The target is phosphopantetheine adenylyltransferase, an enzyme of coenzyme A biosynthesis, from an unclassified member of the Bdellovibrionales.

Target sequence: MKAILYPGSFDPITKGHIDVILRLRKIFDRVVVLVADSSRKNYYFKNDERIKLIQEALGEQQGIEVRGGQALTVTAAKEEGINLIARSMRTSSDCEHELNLADANKKLKPDIETLFIMADPKFAFISSTLVREIASFRGDTSEFVPENVARALAKKGRV

The binder is a 64-residue helical minibinder with this starting sequence: MNEEEKKEVKKVIREKLKAKGLDEDLKFKIIFEVQLEIVKEFGIKKSEPGLVFYLAHLVWKELQ

A model of the two together, with the target as the first chain:
């Protein structure tokens, strides 16, 4: 059974992230989506909220699991019995950062490999940062994120 | 960006979108390109990249 770990903050998950998850599931029998917190402290949604939003957006999907976890991706991979990490790239500027992360992970756990998947050009320009910015001025996010996420963003903007 | 500035930016966005075409398969790529051109033309200090992207998205819908 081929398995892969797809880590990210997903704050919030976007249609681009959903596309990547579904494409990975076409390749792998088991996709574990790891909702991780990075050094960034000001998350729009709590970790458990992000997990719930992703689960709801994906619906019932065999072979796709959503987990919260520690910041260290290699620890989560070990706990899941997974040696393959998926990372998506949108631009060439992402490449240097992602290569550094892959190198660091490999040093921490030598059995680990990083698979890079290129974002579909249709979605490559939709980022969580863009979505949060649009939400901050009360813009309509419904075309950039799953419907449940758009509703959740609208709710927070009311505060 | 004030309402007068938004109106002017939307006018230029409209012209650029018409020139590039409204290919739905390339929608966000085209919108991203327009956003970059607007930020360049109107200056970084006045630009709010996410707002410009969103304005381009709204104009796209108007042109449908």

The site comprises target residues L130, E133, I134 and F137 in helix, and P121, K122, A124, F125, I126, G139, D140, E143 and F144 in loops. The binder meets it mainly through helix 2 and helix 3. Every structure and outcome described here is computed, not measured. Each mutant is built on, and compared with, the working design, the best one so far.

With D25E and G50A in the binder, the modelled interface improves. G50 hydrogen-bonds through its backbone to target E133, whereas A50 rests against that residue. Position 25, in a loop, only grazes target K122 either way. Alanine suits a helix better than glycine, which may help, but the swaps are not tested separately. Both enter the working design.

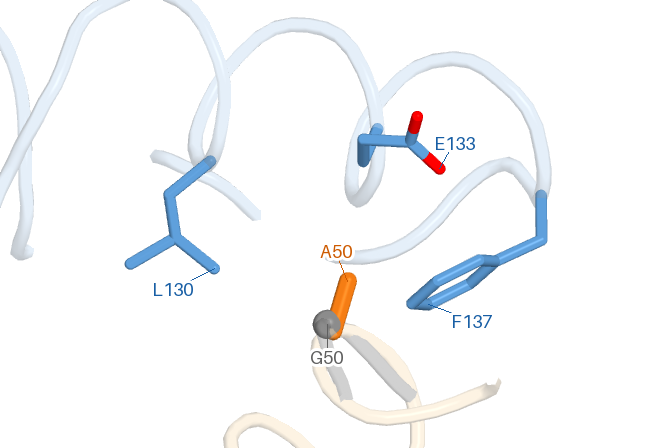
G50A beside target L130, E133 and F137, with the old side chain gray, the new one orange and target residues blue. These views use one predicted model apiece and draw its polar contacts as dashes; the text goes by what most predictions agree on, which may be fewer bonds.

A50L is strongly disfavored by the calculation. Alanine fits against target E133, but with leucine the binder has no reliable placement. Helix 3 probably lies too close to the target here to admit a bulky side chain, and A50 stays.

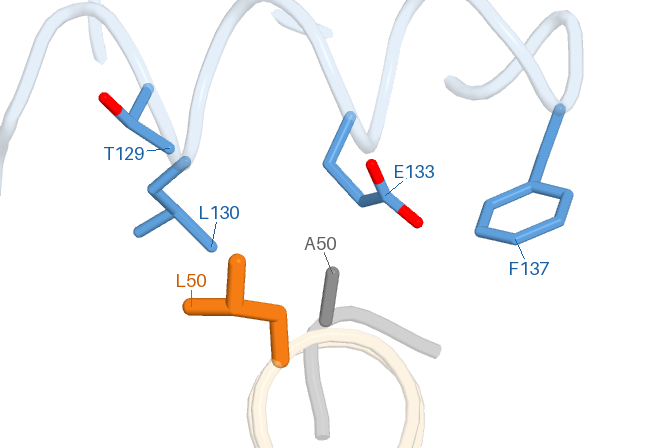
A50L with target T129, L130, E133 and F137.

Y54L is predicted to destabilize the complex severely. Y54, in helix 3, lies against target I134, F137, G139 and D140 and hydrogen-bonds to the D140 backbone. Leucine has neither the broad ring nor the hydroxyl, which may be why the mutant cannot be positioned with confidence. The tyrosine is retained.

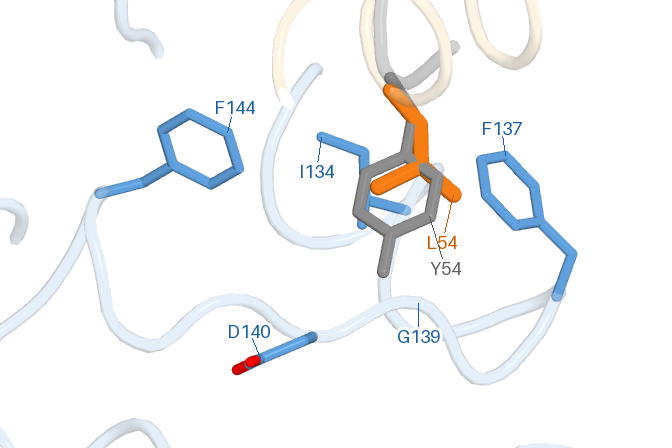
Y54L, laid onto the earlier pose, with target I134, F137, G139, D140 and F144.

When K29M is combined with L51Y, the modelled interface deteriorates. The binder adopts a different pose: position 29 in helix 2 loses target F125, and position 51 in helix 3 leaves target F137 for L99. Neither swap can be singled out, and neither is kept.

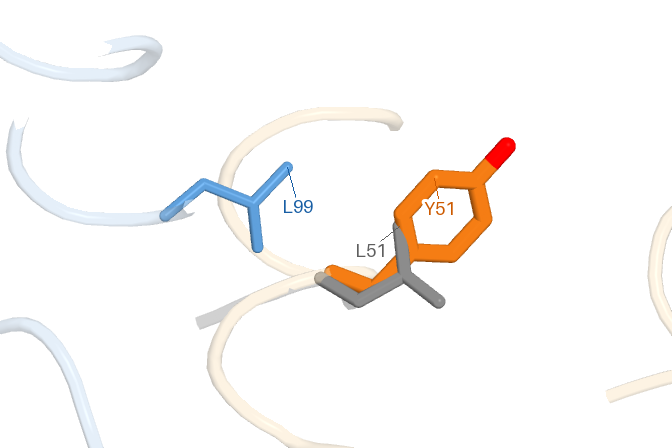
L51Y near target L99, with the old binder laid onto the new pose.

L36N is favored by the calculation and joins the working design. Neither leucine nor asparagine at this helix 2 position touches the target consistently, so the contacts do not explain the gain.

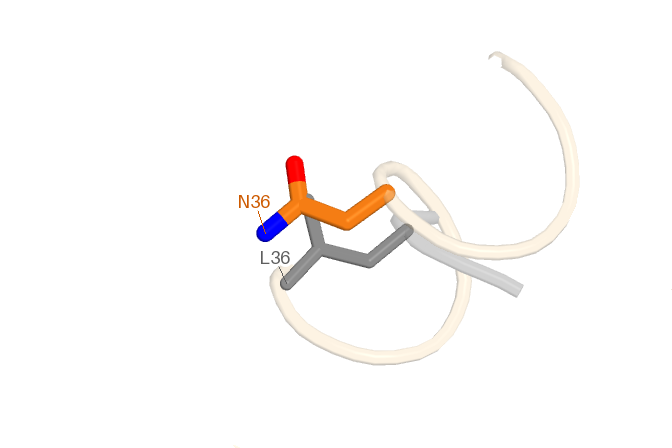
L36N, with no target residue close enough to be drawn.

Under F32G, the modelled interface deteriorates sharply. The F32 ring in helix 2 lies against target F125, which glycine scarcely reaches. The pose shifts and binder K29 also loses F125, suggesting that the aromatic contact helps seat helix 2 in this design. The swap is rejected.

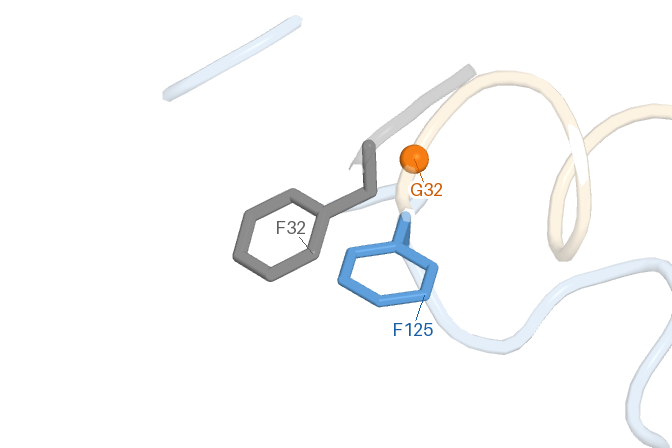
F32G with target F125.

K29R together with L51Y leaves the prediction essentially unchanged. Arginine meets target F125 as lysine does, and tyrosine takes over leucine's contact with target F137. Y51 is therefore compatible with this site, at least alongside R29 and N36. The working design remains as it is.

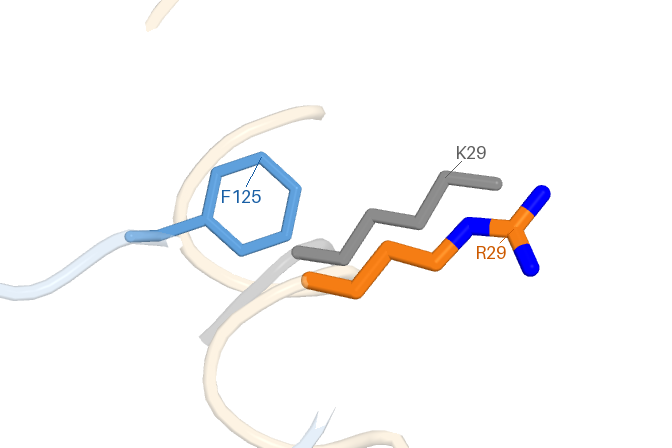
K29R with target F125.

H57F is neutral in the calculation and is not adopted. Both rings at this helix 3 position lie against target E143 and F144, so histidine's polar nitrogens appear dispensable.

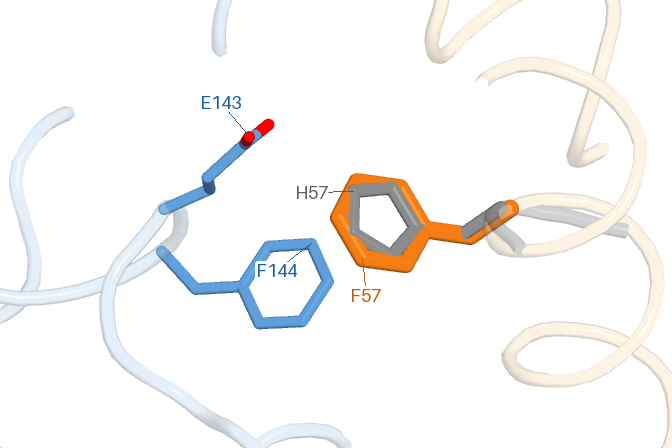
H57F with target E143 and F144.

The combination of E25Y, F32M and F53Y is predicted to destabilize the complex. Y25 gains a hydrogen bond to target D120 and closer contact with P121 and K122. M32 still meets target F125, and Y53 still meets L130 and F144. The contacts give no clear cause, although placing a hydroxyl among nonpolar residues at position 53 could be costly. The mutant is discarded.

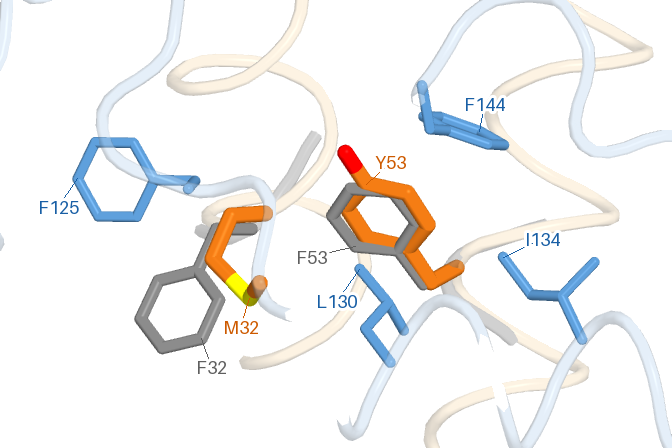
F53Y and F32M with target F125, L130, I134 and F144.

K27R, F53L and H57Y together are heavily disfavored by the calculation, which yields no dependable pose. In the working design, K27 forms a salt bridge with target E143, F53 lies against L130 and F144, and H57 against E143 and F144. Disturbing several contacts around F144 at once may be too much, but no single swap can be blamed. None is retained.

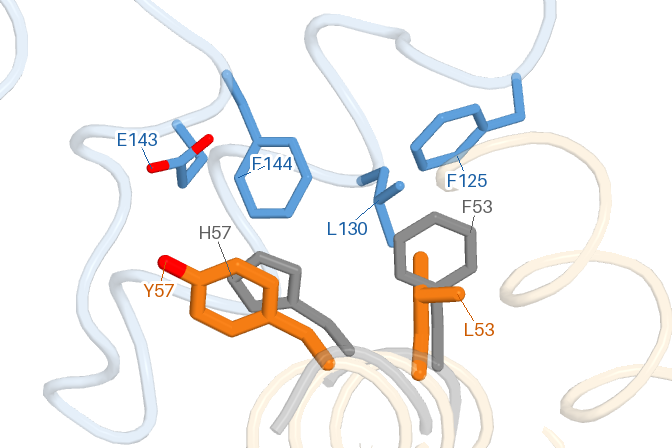
F53L and H57Y with target F125, L130, E143 and F144.

K20R makes no appreciable difference to the modelled interface and is set aside. It preserves the positive charge at a helix 1 position where neither side chain engages the target.

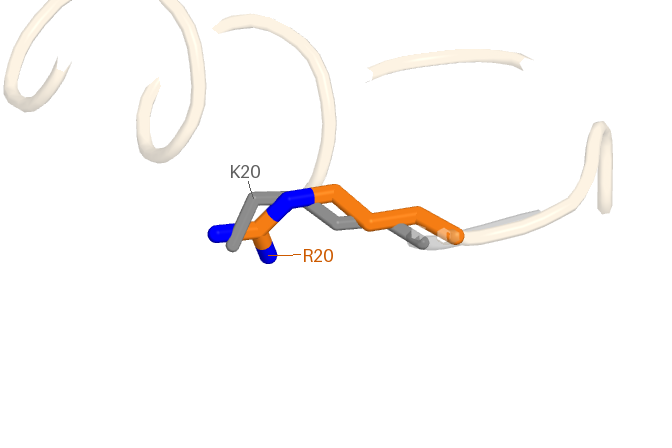
K20R, with no target residue within drawing distance.

The triple swap F32G, P49F and H57F is predicted to stabilize the complex, and all three are carried forward. G32 again has little contact with target F125, and K29 again loses it, but this time binder F53 reaches that ring. F57 keeps the contacts with target E143 and F144, while position 49 in helix 3 stays clear of the target. F53 may be compensating for the missing F32. Since F32G alone is strongly disfavored and H57F alone is neutral, the gain seems to depend on P49F or on the combination.

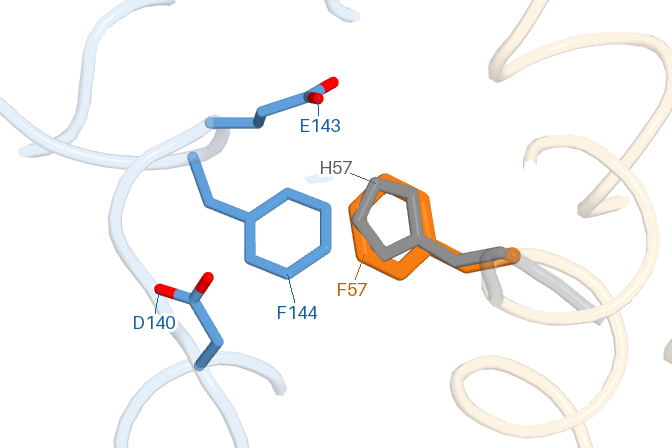
H57F with target D140, E143 and F144.

With N36I and L51D, the modelled interface deteriorates markedly. I36 makes fuller contact with target F125 than asparagine does, and binder K29 gains P121, but Y54 no longer rests against D140. D51 still meets target F137, placing a carboxylate against a nonpolar ring near acidic E133. That mismatch is a plausible cause, although the swap is not isolated. Both swaps are dropped.

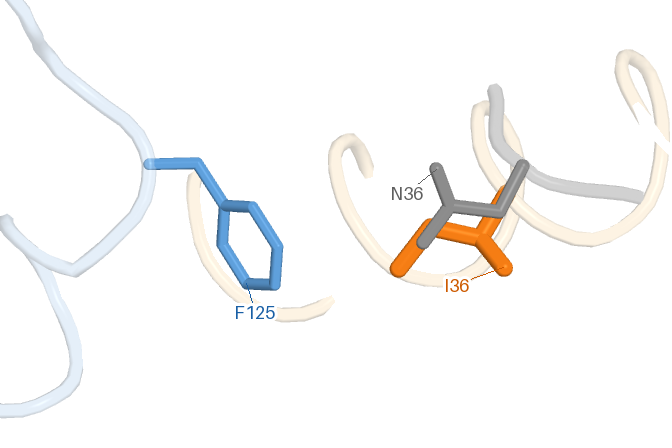
N36I with target F125.

L26K, A50G and F57A are jointly predicted to destabilize the complex substantially. Loop residue 26 loses target P121, G50 returns to its backbone hydrogen bond with E133, and A57 loses F144 and only brushes E143. Binder F28 gains E143, but the combined loss of nonpolar contact probably outweighs this. The working design is unchanged.

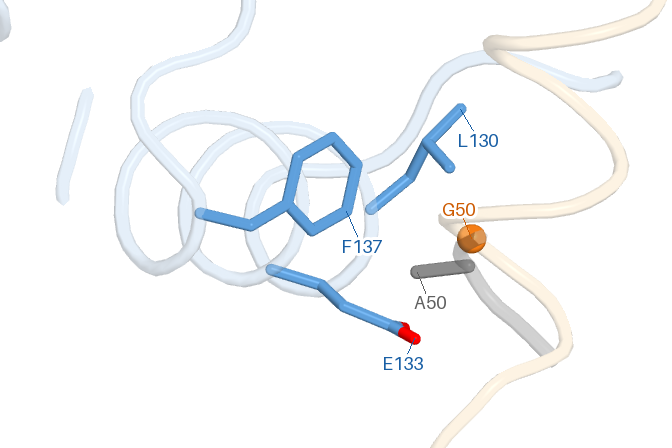
A50G with target L130, E133 and F137.

The calculation favors the mutant carrying K20R, L26Y and W60F, which becomes the working design. Where L26 touches target P121, the larger Y26 spans P121 and K122. Nearby, binder E25 settles against K122, F28 against E143 and K29 against P121. Positions 20 and 60 remain off the interface, so Y26 is the likeliest contributor, though an indirect effect of the other swaps is possible.

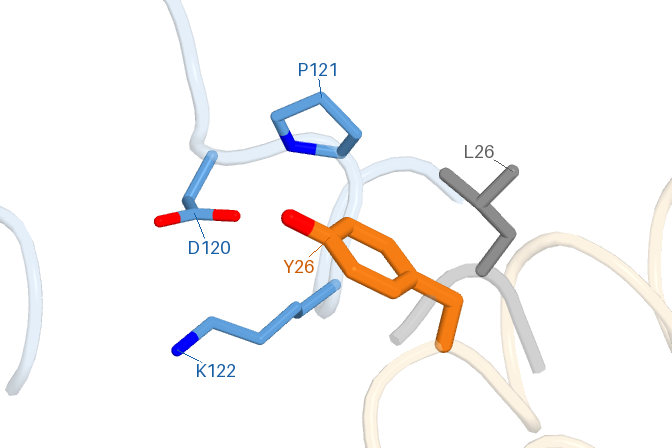
L26Y with target D120, P121 and K122.

E25D, F28Y and F57L together are strongly disfavored by the calculation and are not kept. The shorter D25 loses glutamate's salt bridge with target K122. Y28, in helix 2, gains F125 and a hydrogen bond to E143 but gives up I126, while L57 retains E143 and F144. Binder Y26, K29 and E33 also lose K122, P121 and F125, respectively. The new hydrogen bond apparently cannot offset this loosening along the target loop.

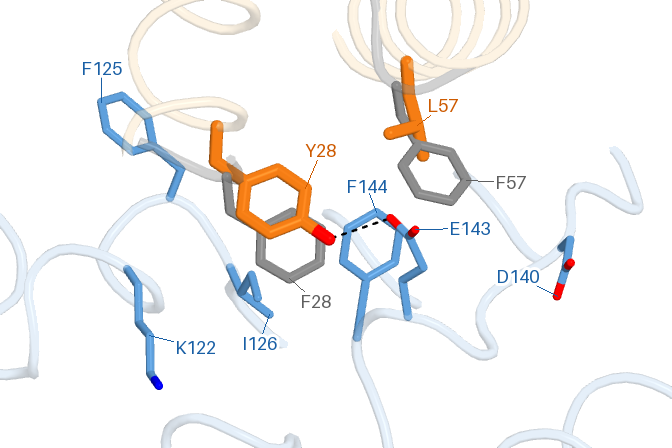
F28Y and F57L with target K122, F125, I126, D140, E143 and F144.

Q35M is predicted to stabilize the complex and is adopted. Glutamine at this helix 2 position hardly reaches target F125, whereas methionine lies against it, and binder F53 gains contact with I126. A flexible, nonpolar side chain probably suits the aromatic surface better than an amide does.

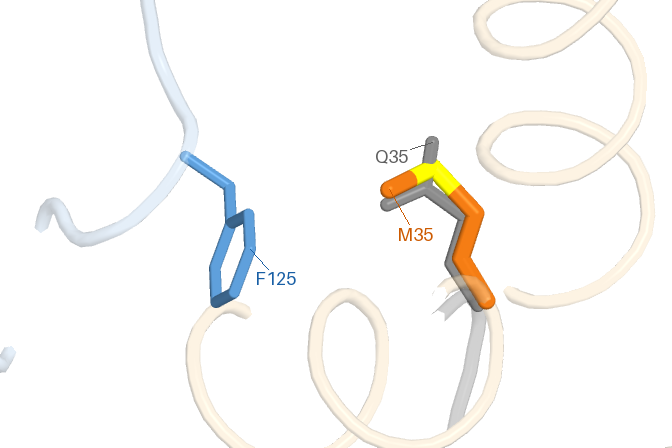
Q35M with target F125.

This mutant is the best design overall. Its modelled interface is confidently placed and greatly improved over the start, through K20R, D25E, L26Y, F32G, Q35M, L36N, P49F, G50A, H57F and W60F.

Final sequence: MNEEEKKEVKKVIREKLKARGLDEEYKFKIIGEVMNEIVKEFGIKKSEFALVFYLAFLVFKELQ

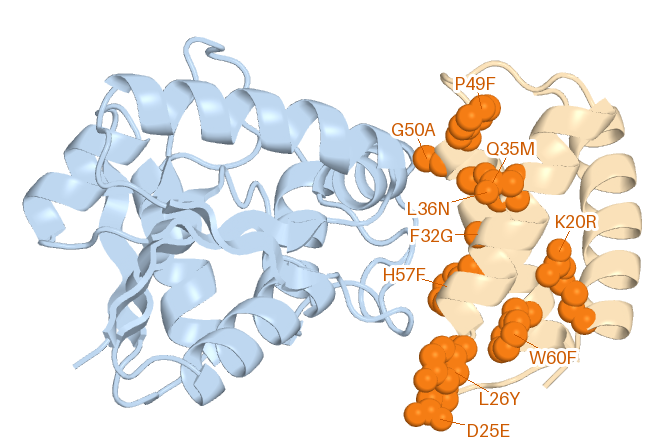
The final complex, with the target pale blue, the binder pale orange and side chains that differ from the start as orange spheres.

Against this target, the predictions favor an aromatic core with charged partners at its edge. Binder Y54 supplies a ring for target I134 and F137 and a hydrogen bond to the D140 backbone. F28, F53 and a ring at position 57 surround target F144, with F28 and F53 also covering I126. Position 50 suits a small residue, alanine, against target E133, and position 51 an uncharged one against F137. Target F125 is best given nonpolar cover, from F32 at first and from M35 and F53 in the final design. At the rim, Y26 lies over target P121 and K122, while E25 and K27 form salt bridges with K122 and E143.

The calculations argue against leucine at binder positions 50 and 54, and against removing F32 without other cover for target F125. Less certainly, because these swaps come in groups, they disfavor aspartate at 51, lysine at 26, alanine at 57, shortening E25, and replacing F28 or F53.